# Interface chemistry of a minibinder against YwmC

The target was the uncharacterized protein YwmC from Bacillus subtilis.

Target sequence: AEKTETEAKAPANVAVLLDASGSMAKRIDGVSKFNSAKKEISKFASSLPEGTQVKMSVFGSEGNNKNSGKVQSCEAIRNVYGFQSFNEQSFLNSLNTIGPTGWTPIAKALNEAKSSFDQLDAKGEKVVYLLTDGEETCGGNPIKTAKELQKDNITVNVIGFDYKEGYKGQLNAIAKVGGGEYFPAYTQKDVEKIFTQQSLMLSK

Starting binder: MTREEKIARMREIGEEMMEVADNPELLEYYVNNPEELERLVNEFMEAAAEAEDVDDSLIDERARIYDIFRDRAEALKEKQ

The predicted pose of the binder on its target:
Amino acid sequence: AEKTETEAKAPANVAVLLDASGSMAKRIDGVSKFNSAKKEISKFASSLPEGTQVKMSVFGSEGNNKNSGKVQSCEAIRNVYGFQSFNEQSFLNSLNTIGPTGWTPIAKALNEAKSSFDQLDAKGEKVVYLLTDGEETCGGNPIKTAKELQKDNITVNVIGFDYKEGYKGQLNAIAKVGGGEYFPAYTQKDVEKIFTQQSLMLSK
Amino acid sequence: MTREEKIARMREIGEEMMEVADNPELLEYYVNNPEELERLVNEFMEAAAEAEDVDDSLIDERARIYDIFRDRAEALKEKQ
């Protein structure tokens, strides 16, 4: 397809899916993984080009991480920031009551993102960043779900924050099937570096 | 911190969160000061994680306190 010189490339549409399962409460370098991720997501979103639509959902943020809380937690997908231009104060206000508590419904989170993209009437690439420290625990099939997103031209990138299975595990498979990339991170600095690179890529 | 100190810290912050959740004026202060609200939630969840490492029976207590606080804070935000 031809591009005329008078048309600028449409900004990307970015959905961030943040793991709020109980394990995300663990600290690395004195800060919880969840809080490290929130900070770096805010910085990432702030650095995106003007006009970028940003969405954020958290998953596993209700109940507890025992069997007694599983049903509630596995249904907990919270769209805390809908597709819109990024505003740091609105973003903070949407997230400041959310803490890591429950299980890890990755497939359901990916499905919620797909539904949100289906309702979005905007041009530009459709990109997901799934940030998690673990694998699906709610019985879903996130690899199959990532394939469905890829078929709808939604790229699924995965940041494995302190994820011990590495390239052999489910998170890498989700990214590959989702047409994106798996990024291992072990510290908050690693997450920062990944998002800096991704912001530059999305700005081209 | 000792085992006992970790548990005590979680409970002290949890009591503060419940006092805030039970006091409409104080809750309104936190809702209108988003960075203070985030700090309180973050401090509790971090203290709870350390306490749960040494006593996993506290997981249900943390979940209950957090759910009550979150639900009440979010309800107040919707009224504003």

All structures and binding effects here were computed, so read them as predictions rather than measurements.

## The faces of binder helices 3 and 4

The first mutant, Met45→Phe in helix 3, was predicted to improve binding. Methionine had rested against target Gly99 and Pro100, and phenylalanine covered both while also reaching Thr101. A flat ring plausibly suited the shallow surface of a glycine beside a proline. This became the parent sequence, the basis for further edits.

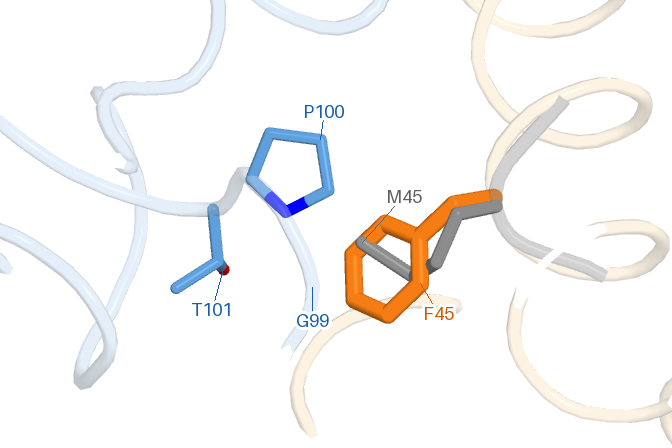
Met45→Phe beside target Gly99, Pro100 and Thr101, with the old side chain gray, the new one orange and target residues blue. These views use one predicted model apiece and draw its polar contacts as dashes; the description keeps to bonds found in a majority of the models.

Glu74→Arg, in helix 4, lowered predicted affinity and was dropped. The glutamate had formed a salt bridge with target Arg78 and a hydrogen bond with target Thr97. The mutant could not be placed reliably, probably because two positive charges would have faced each other.

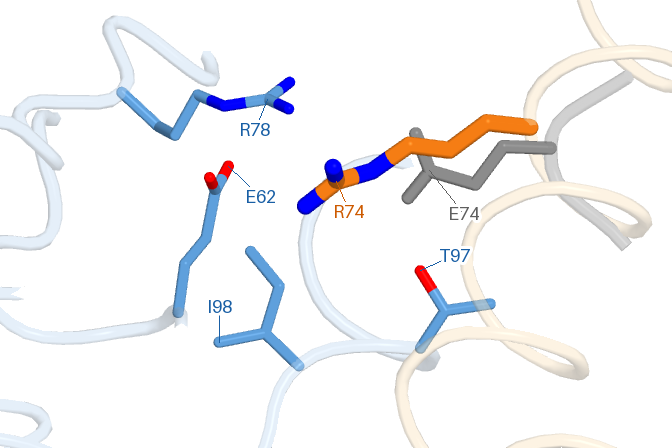
Glu74→Arg near target Glu62, Arg78 and Thr97.

Val20→Ile + Val41→Thr + Ile59→Ala left predicted affinity about the same, and none was kept. Binder position 20 made no lasting target contact. Thr41 preserved valine's packing against target Thr97 and added a hydrogen bond to the target's Asn96 backbone, while the shorter Ala59 still touched target Lys66 but lost Asn64. Gains and losses may have cancelled.

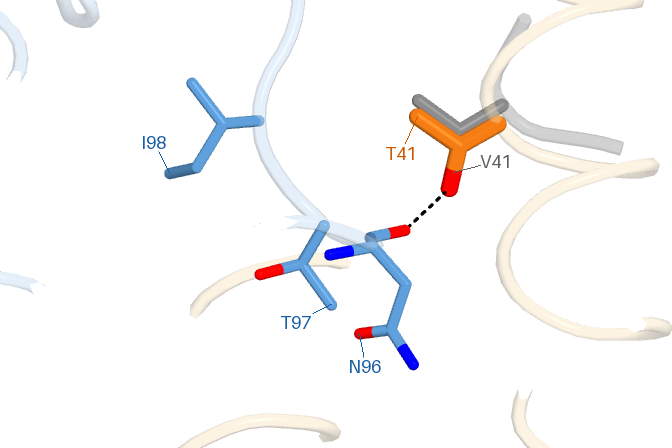
Val41→Thr beside target Asn96, Thr97 and Ile98.

Ile59→Tyr was predicted to impair binding severely. Isoleucine had fitted against target Asn64 and Lys66 from helix 4, whereas the mutant gave no trustworthy arrangement. The long, rigid ring may have been too bulky for that spot, so isoleucine stayed.

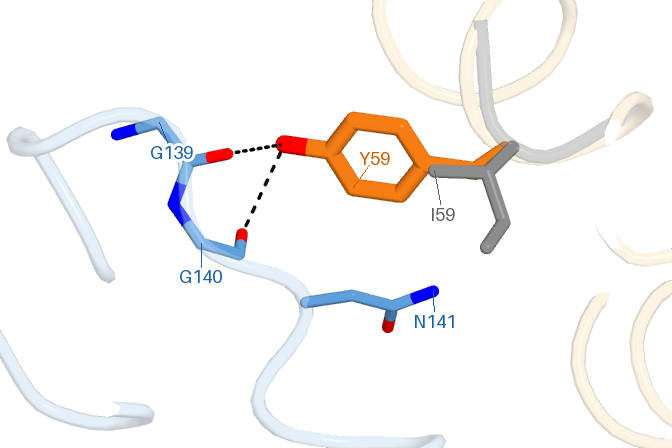
Ile59→Tyr, with the old binder overlaid on the new pose, near target Gly139, Gly140 and Asn141.

With Leu37→Ser, predicted affinity was lower. Leucine had leaned from helix 3 onto target Asn96 and Thr97, and without it the binder's placement became uncertain. A small polar side chain presumably could not cover the same surface. Leucine was retained.

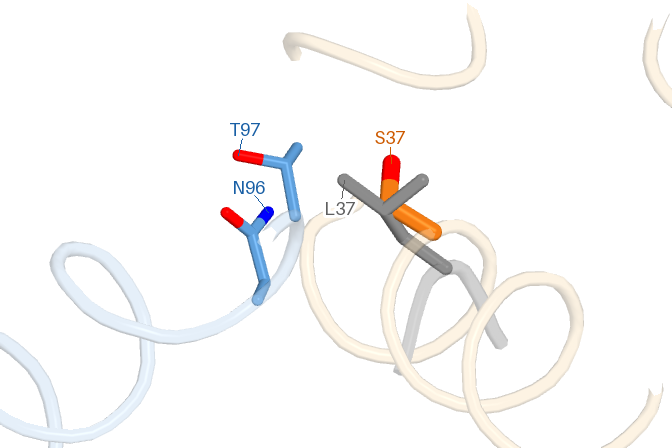
Leu37→Ser beside target Asn96 and Thr97.

## Around target Asn35 and Lys38

Asn42→Asp, in helix 3, was predicted to boost binding. Aspartate kept the packing against target Asn35 and added a salt bridge to target Lys38. Because the two side chains are nearly the same shape, the new negative charge was the likely cause. The edit joined the parent sequence.

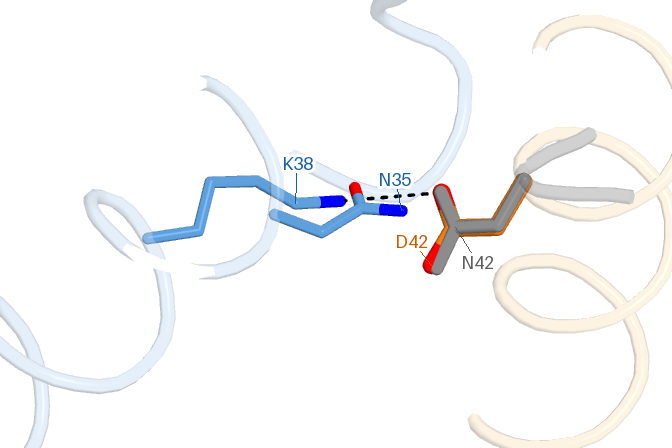
Asn42→Asp with target Asn35 and Lys38.

Asp42→His + Asp67→Ser + Arg70→Leu gave much lower predicted affinity and was discarded. His42 hydrogen-bonded to target Asn35 but gave up the Lys38 salt bridge. In helix 4, Ser67 lost a faint contact with target Gln72. Leu70 removed a positive charge near target Arg78, yet only grazed target Glu62 and Thr97. The missing salt bridge was a reasonable suspect, although no edit was tested alone.

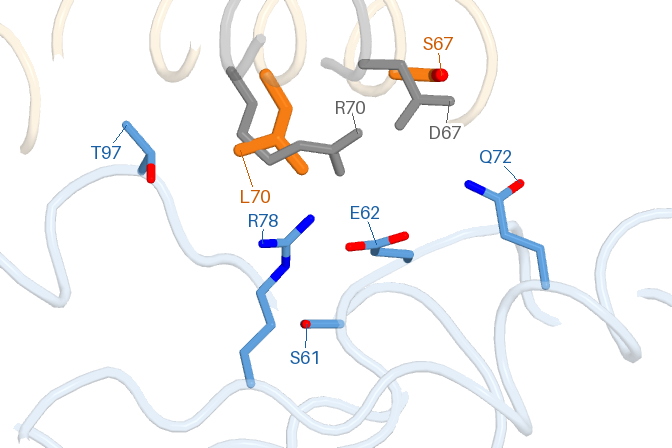
Arg70→Leu and Asp67→Ser near target Glu62, Gln72, Arg78 and Thr97.

Asp42→Tyr was predicted to diminish binding sharply. No dependable complex emerged, so the new contacts were unknown. Tyrosine lacked the charge to pair with target Lys38 and may also have crowded target Asn35. Aspartate remained.

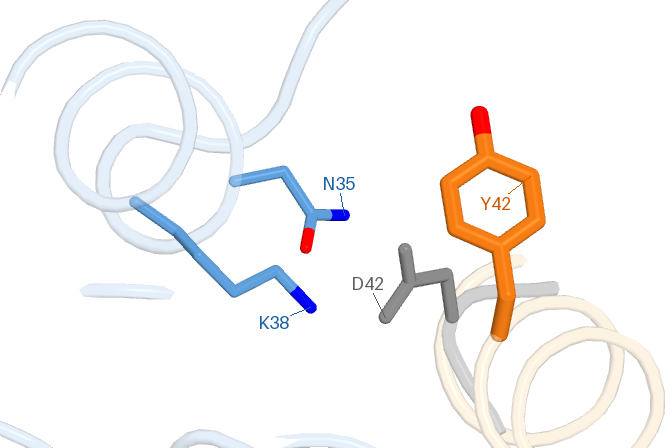
Asp42→Tyr with target Asn35 and Lys38.

Glu38→Ser, one helical turn away, lowered predicted affinity and was set aside. Serine still touched target Asn96 but lost glutamate's salt bridge to target Lys38 and its packing against target Leu92. In this parent sequence, the longer acidic side chain appeared useful.

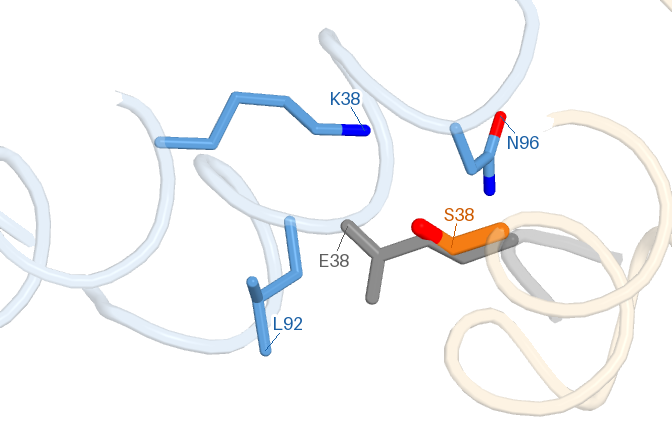
Binder Glu38→Ser near target Lys38, Leu92 and Asn96.

## Target Arg78 and the Gly99–Thr101 loop

Glu74→Gln was predicted to impair binding. Glutamine preserved the hydrogen bond to target Thr97, but not the packing there or the salt bridge to target Arg78. Since size hardly changed, the result suggested that the charge itself mattered. Glutamate stayed.

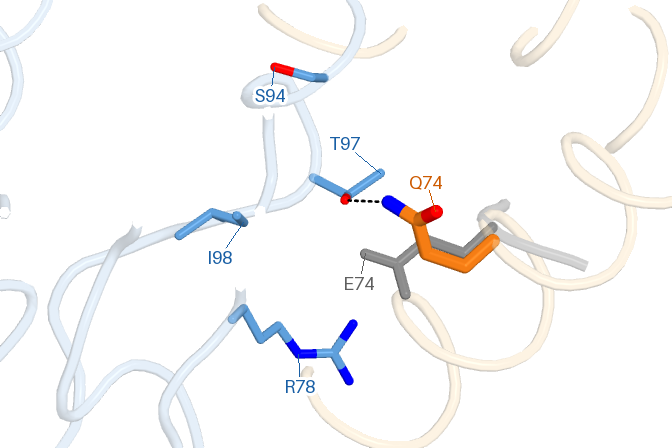
Glu74→Gln near target Arg78, Ser94 and Thr97.

For Phe45→His, predicted affinity was far lower. Histidine still lay against target Gly99 and Pro100 but no longer reached Thr101, and binder Arg62 lost a hydrogen bond to that threonine. A smaller, polar ring probably paid more to shed water while burying less nonpolar surface. Phenylalanine was kept.

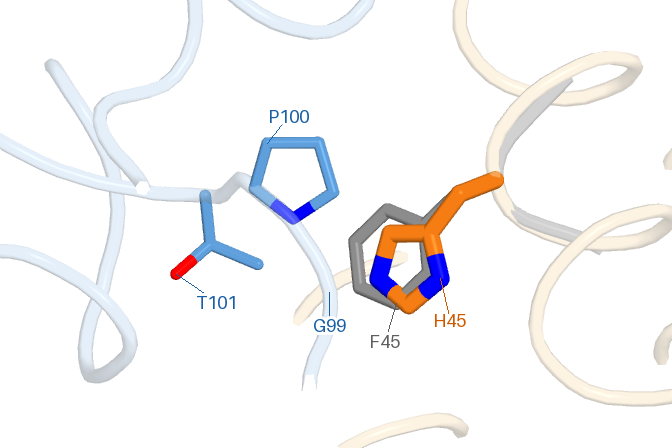
Phe45→His against target Gly99, Pro100 and Thr101.

## The target's Asn64 loop and the surface facing helix 3

Asp22→Asn + Glu38→Ser + Ala63→Gln was predicted to improve binding and became the parent sequence. Binder position 22 had no stable target contact before or after. Ser38 replaced the salt bridge to target Lys38 with a hydrogen bond. Where alanine had only brushed target Gly63 and Asn64, binder Gln63 packed against both and hydrogen-bonded to Asn64. That longer reach was an attractive explanation, given that Ser38 alone had been unfavorable, but it was never isolated.

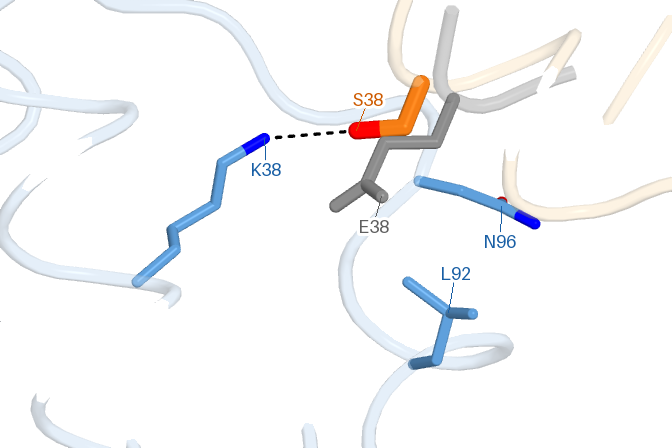
Binder Glu38→Ser with target Lys38, Leu92 and Asn96.

Pro34→Trp + Ser38→Thr + Phe45→Leu gave lower predicted affinity and was not carried forward. Trp34 extended proline's contact with target Leu92 to Gln89 and Asn93. However, Thr38 lost the hydrogen bond to target Lys38, and Leu45 touched only Gly99 of the target loop. Those losses may have outweighed the added surface.

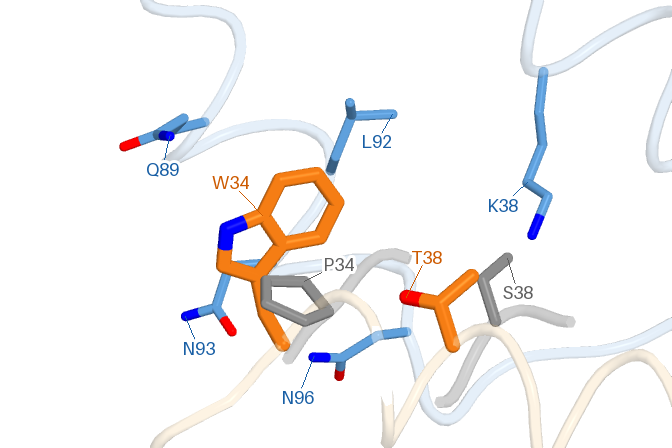
Pro34→Trp and Ser38→Thr near target Lys38, Gln89, Leu92, Asn93 and Asn96.

The reversion Phe45→Met probably lowered predicted affinity, so phenylalanine remained. This time methionine touched target Gly99, Pro100 and Thr101 just as the ring had, and its own contacts did not explain the difference. Binder Arg62 lost its hydrogen bonding to target Thr101, which may have contributed.

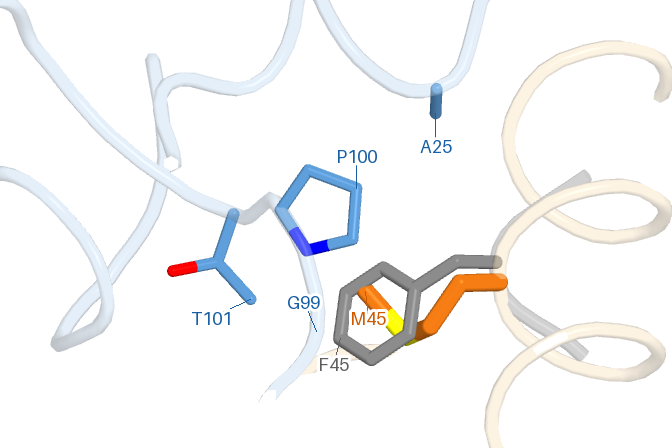
Phe45→Met near target Ala25, Gly99, Pro100 and Thr101.

## The binder's scaffold and helix 4

With Glu16→Lys + Tyr29→Glu + Leu58→Gly, predicted affinity was higher, and all three entered the parent sequence. These positions, in helix 1, helix 2 and a loop, made no lasting target contact before or after, so direct contacts offered no explanation. Elsewhere, binder Asp60 traded its salt bridge with target Lys66 for hydrogen bonds to target Asn64 and Ser68, and binder Gln63 gained one to target Gln72. Helix 4 may have settled differently.

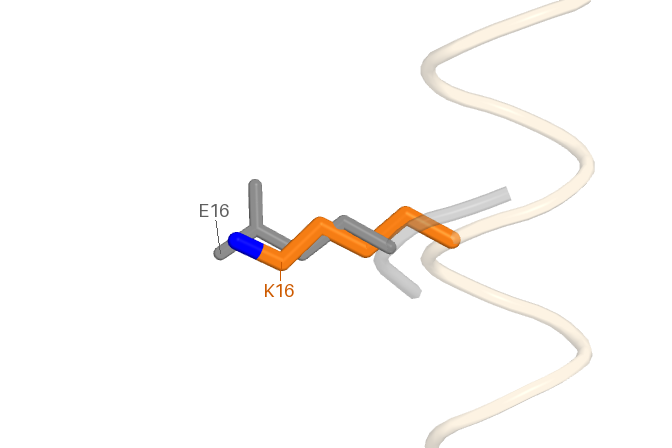
Glu16→Lys, with no target residue close enough to be drawn.

Glu74→Arg, repeated in this parent sequence, was predicted to diminish binding greatly. Glutamate had still been pairing with target Arg78 and hydrogen-bonding to target Thr97, and arginine again left the complex without a reliable arrangement. Charge repulsion remained the likely reason, and the edit was rejected.

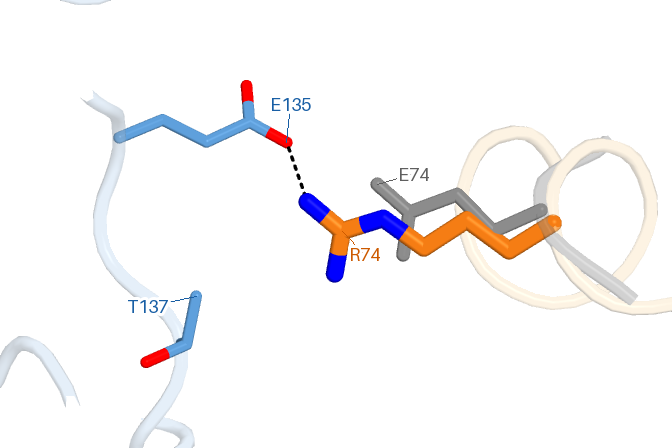
Glu74→Arg, with the old binder overlaid on the new pose, near target Glu135 and Thr137.

## The whole interface

The best design carried Glu16→Lys + Asp22→Asn + Tyr29→Glu + Glu38→Ser + Asn42→Asp + Met45→Phe + Leu58→Gly + Ala63→Gln. Its predicted affinity was far higher than the starting binder's, and its interface was modeled with confidence.

Final binder: MTREEKIARMREIGEKMMEVANNPELLEEYVNNPEELSRLVDEFFEAAAEAEDVDDSGIDERQRIYDIFRDRAEALKEKQ

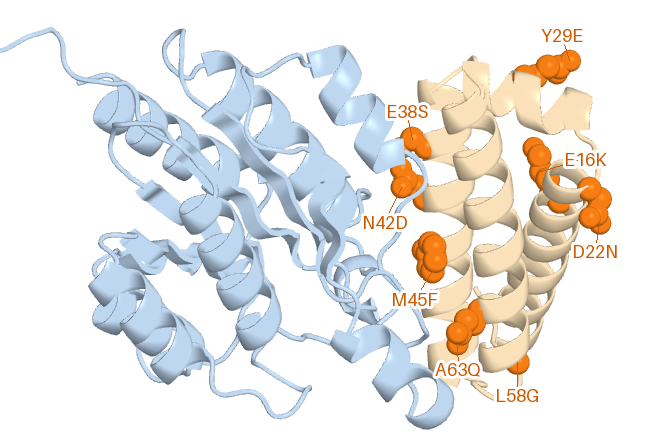
The final complex, with the target pale blue, the binder pale orange and side chains that differ from the start as orange spheres.

Against YwmC, the predictions favored close packing supported by acids opposite the target's basic residues. On binder helix 3, that meant a nonpolar aromatic ring at position 45 over target Gly99–Thr101, leucine at 37 against target Asn96 and Thr97, and a compact acid at 42 for target Lys38. Serine at binder position 38 was accepted only alongside other edits.

On helix 4, they favored glutamate at 74 for target Arg78 and a modest aliphatic side chain at 59. In the best model, binder Asp60 and Gln63 also hydrogen-bonded around target Asn64, while binder Arg62, Tyr66 and Lys77 did so along target Asn93–Thr101, though none of these was tested alone.

The changes to avoid, by these predictions, were neutralizing or reversing the charge at binder position 74, placing tyrosine at 42 or 59, and swapping the nonpolar side chains at 37 or 45 for smaller polar ones.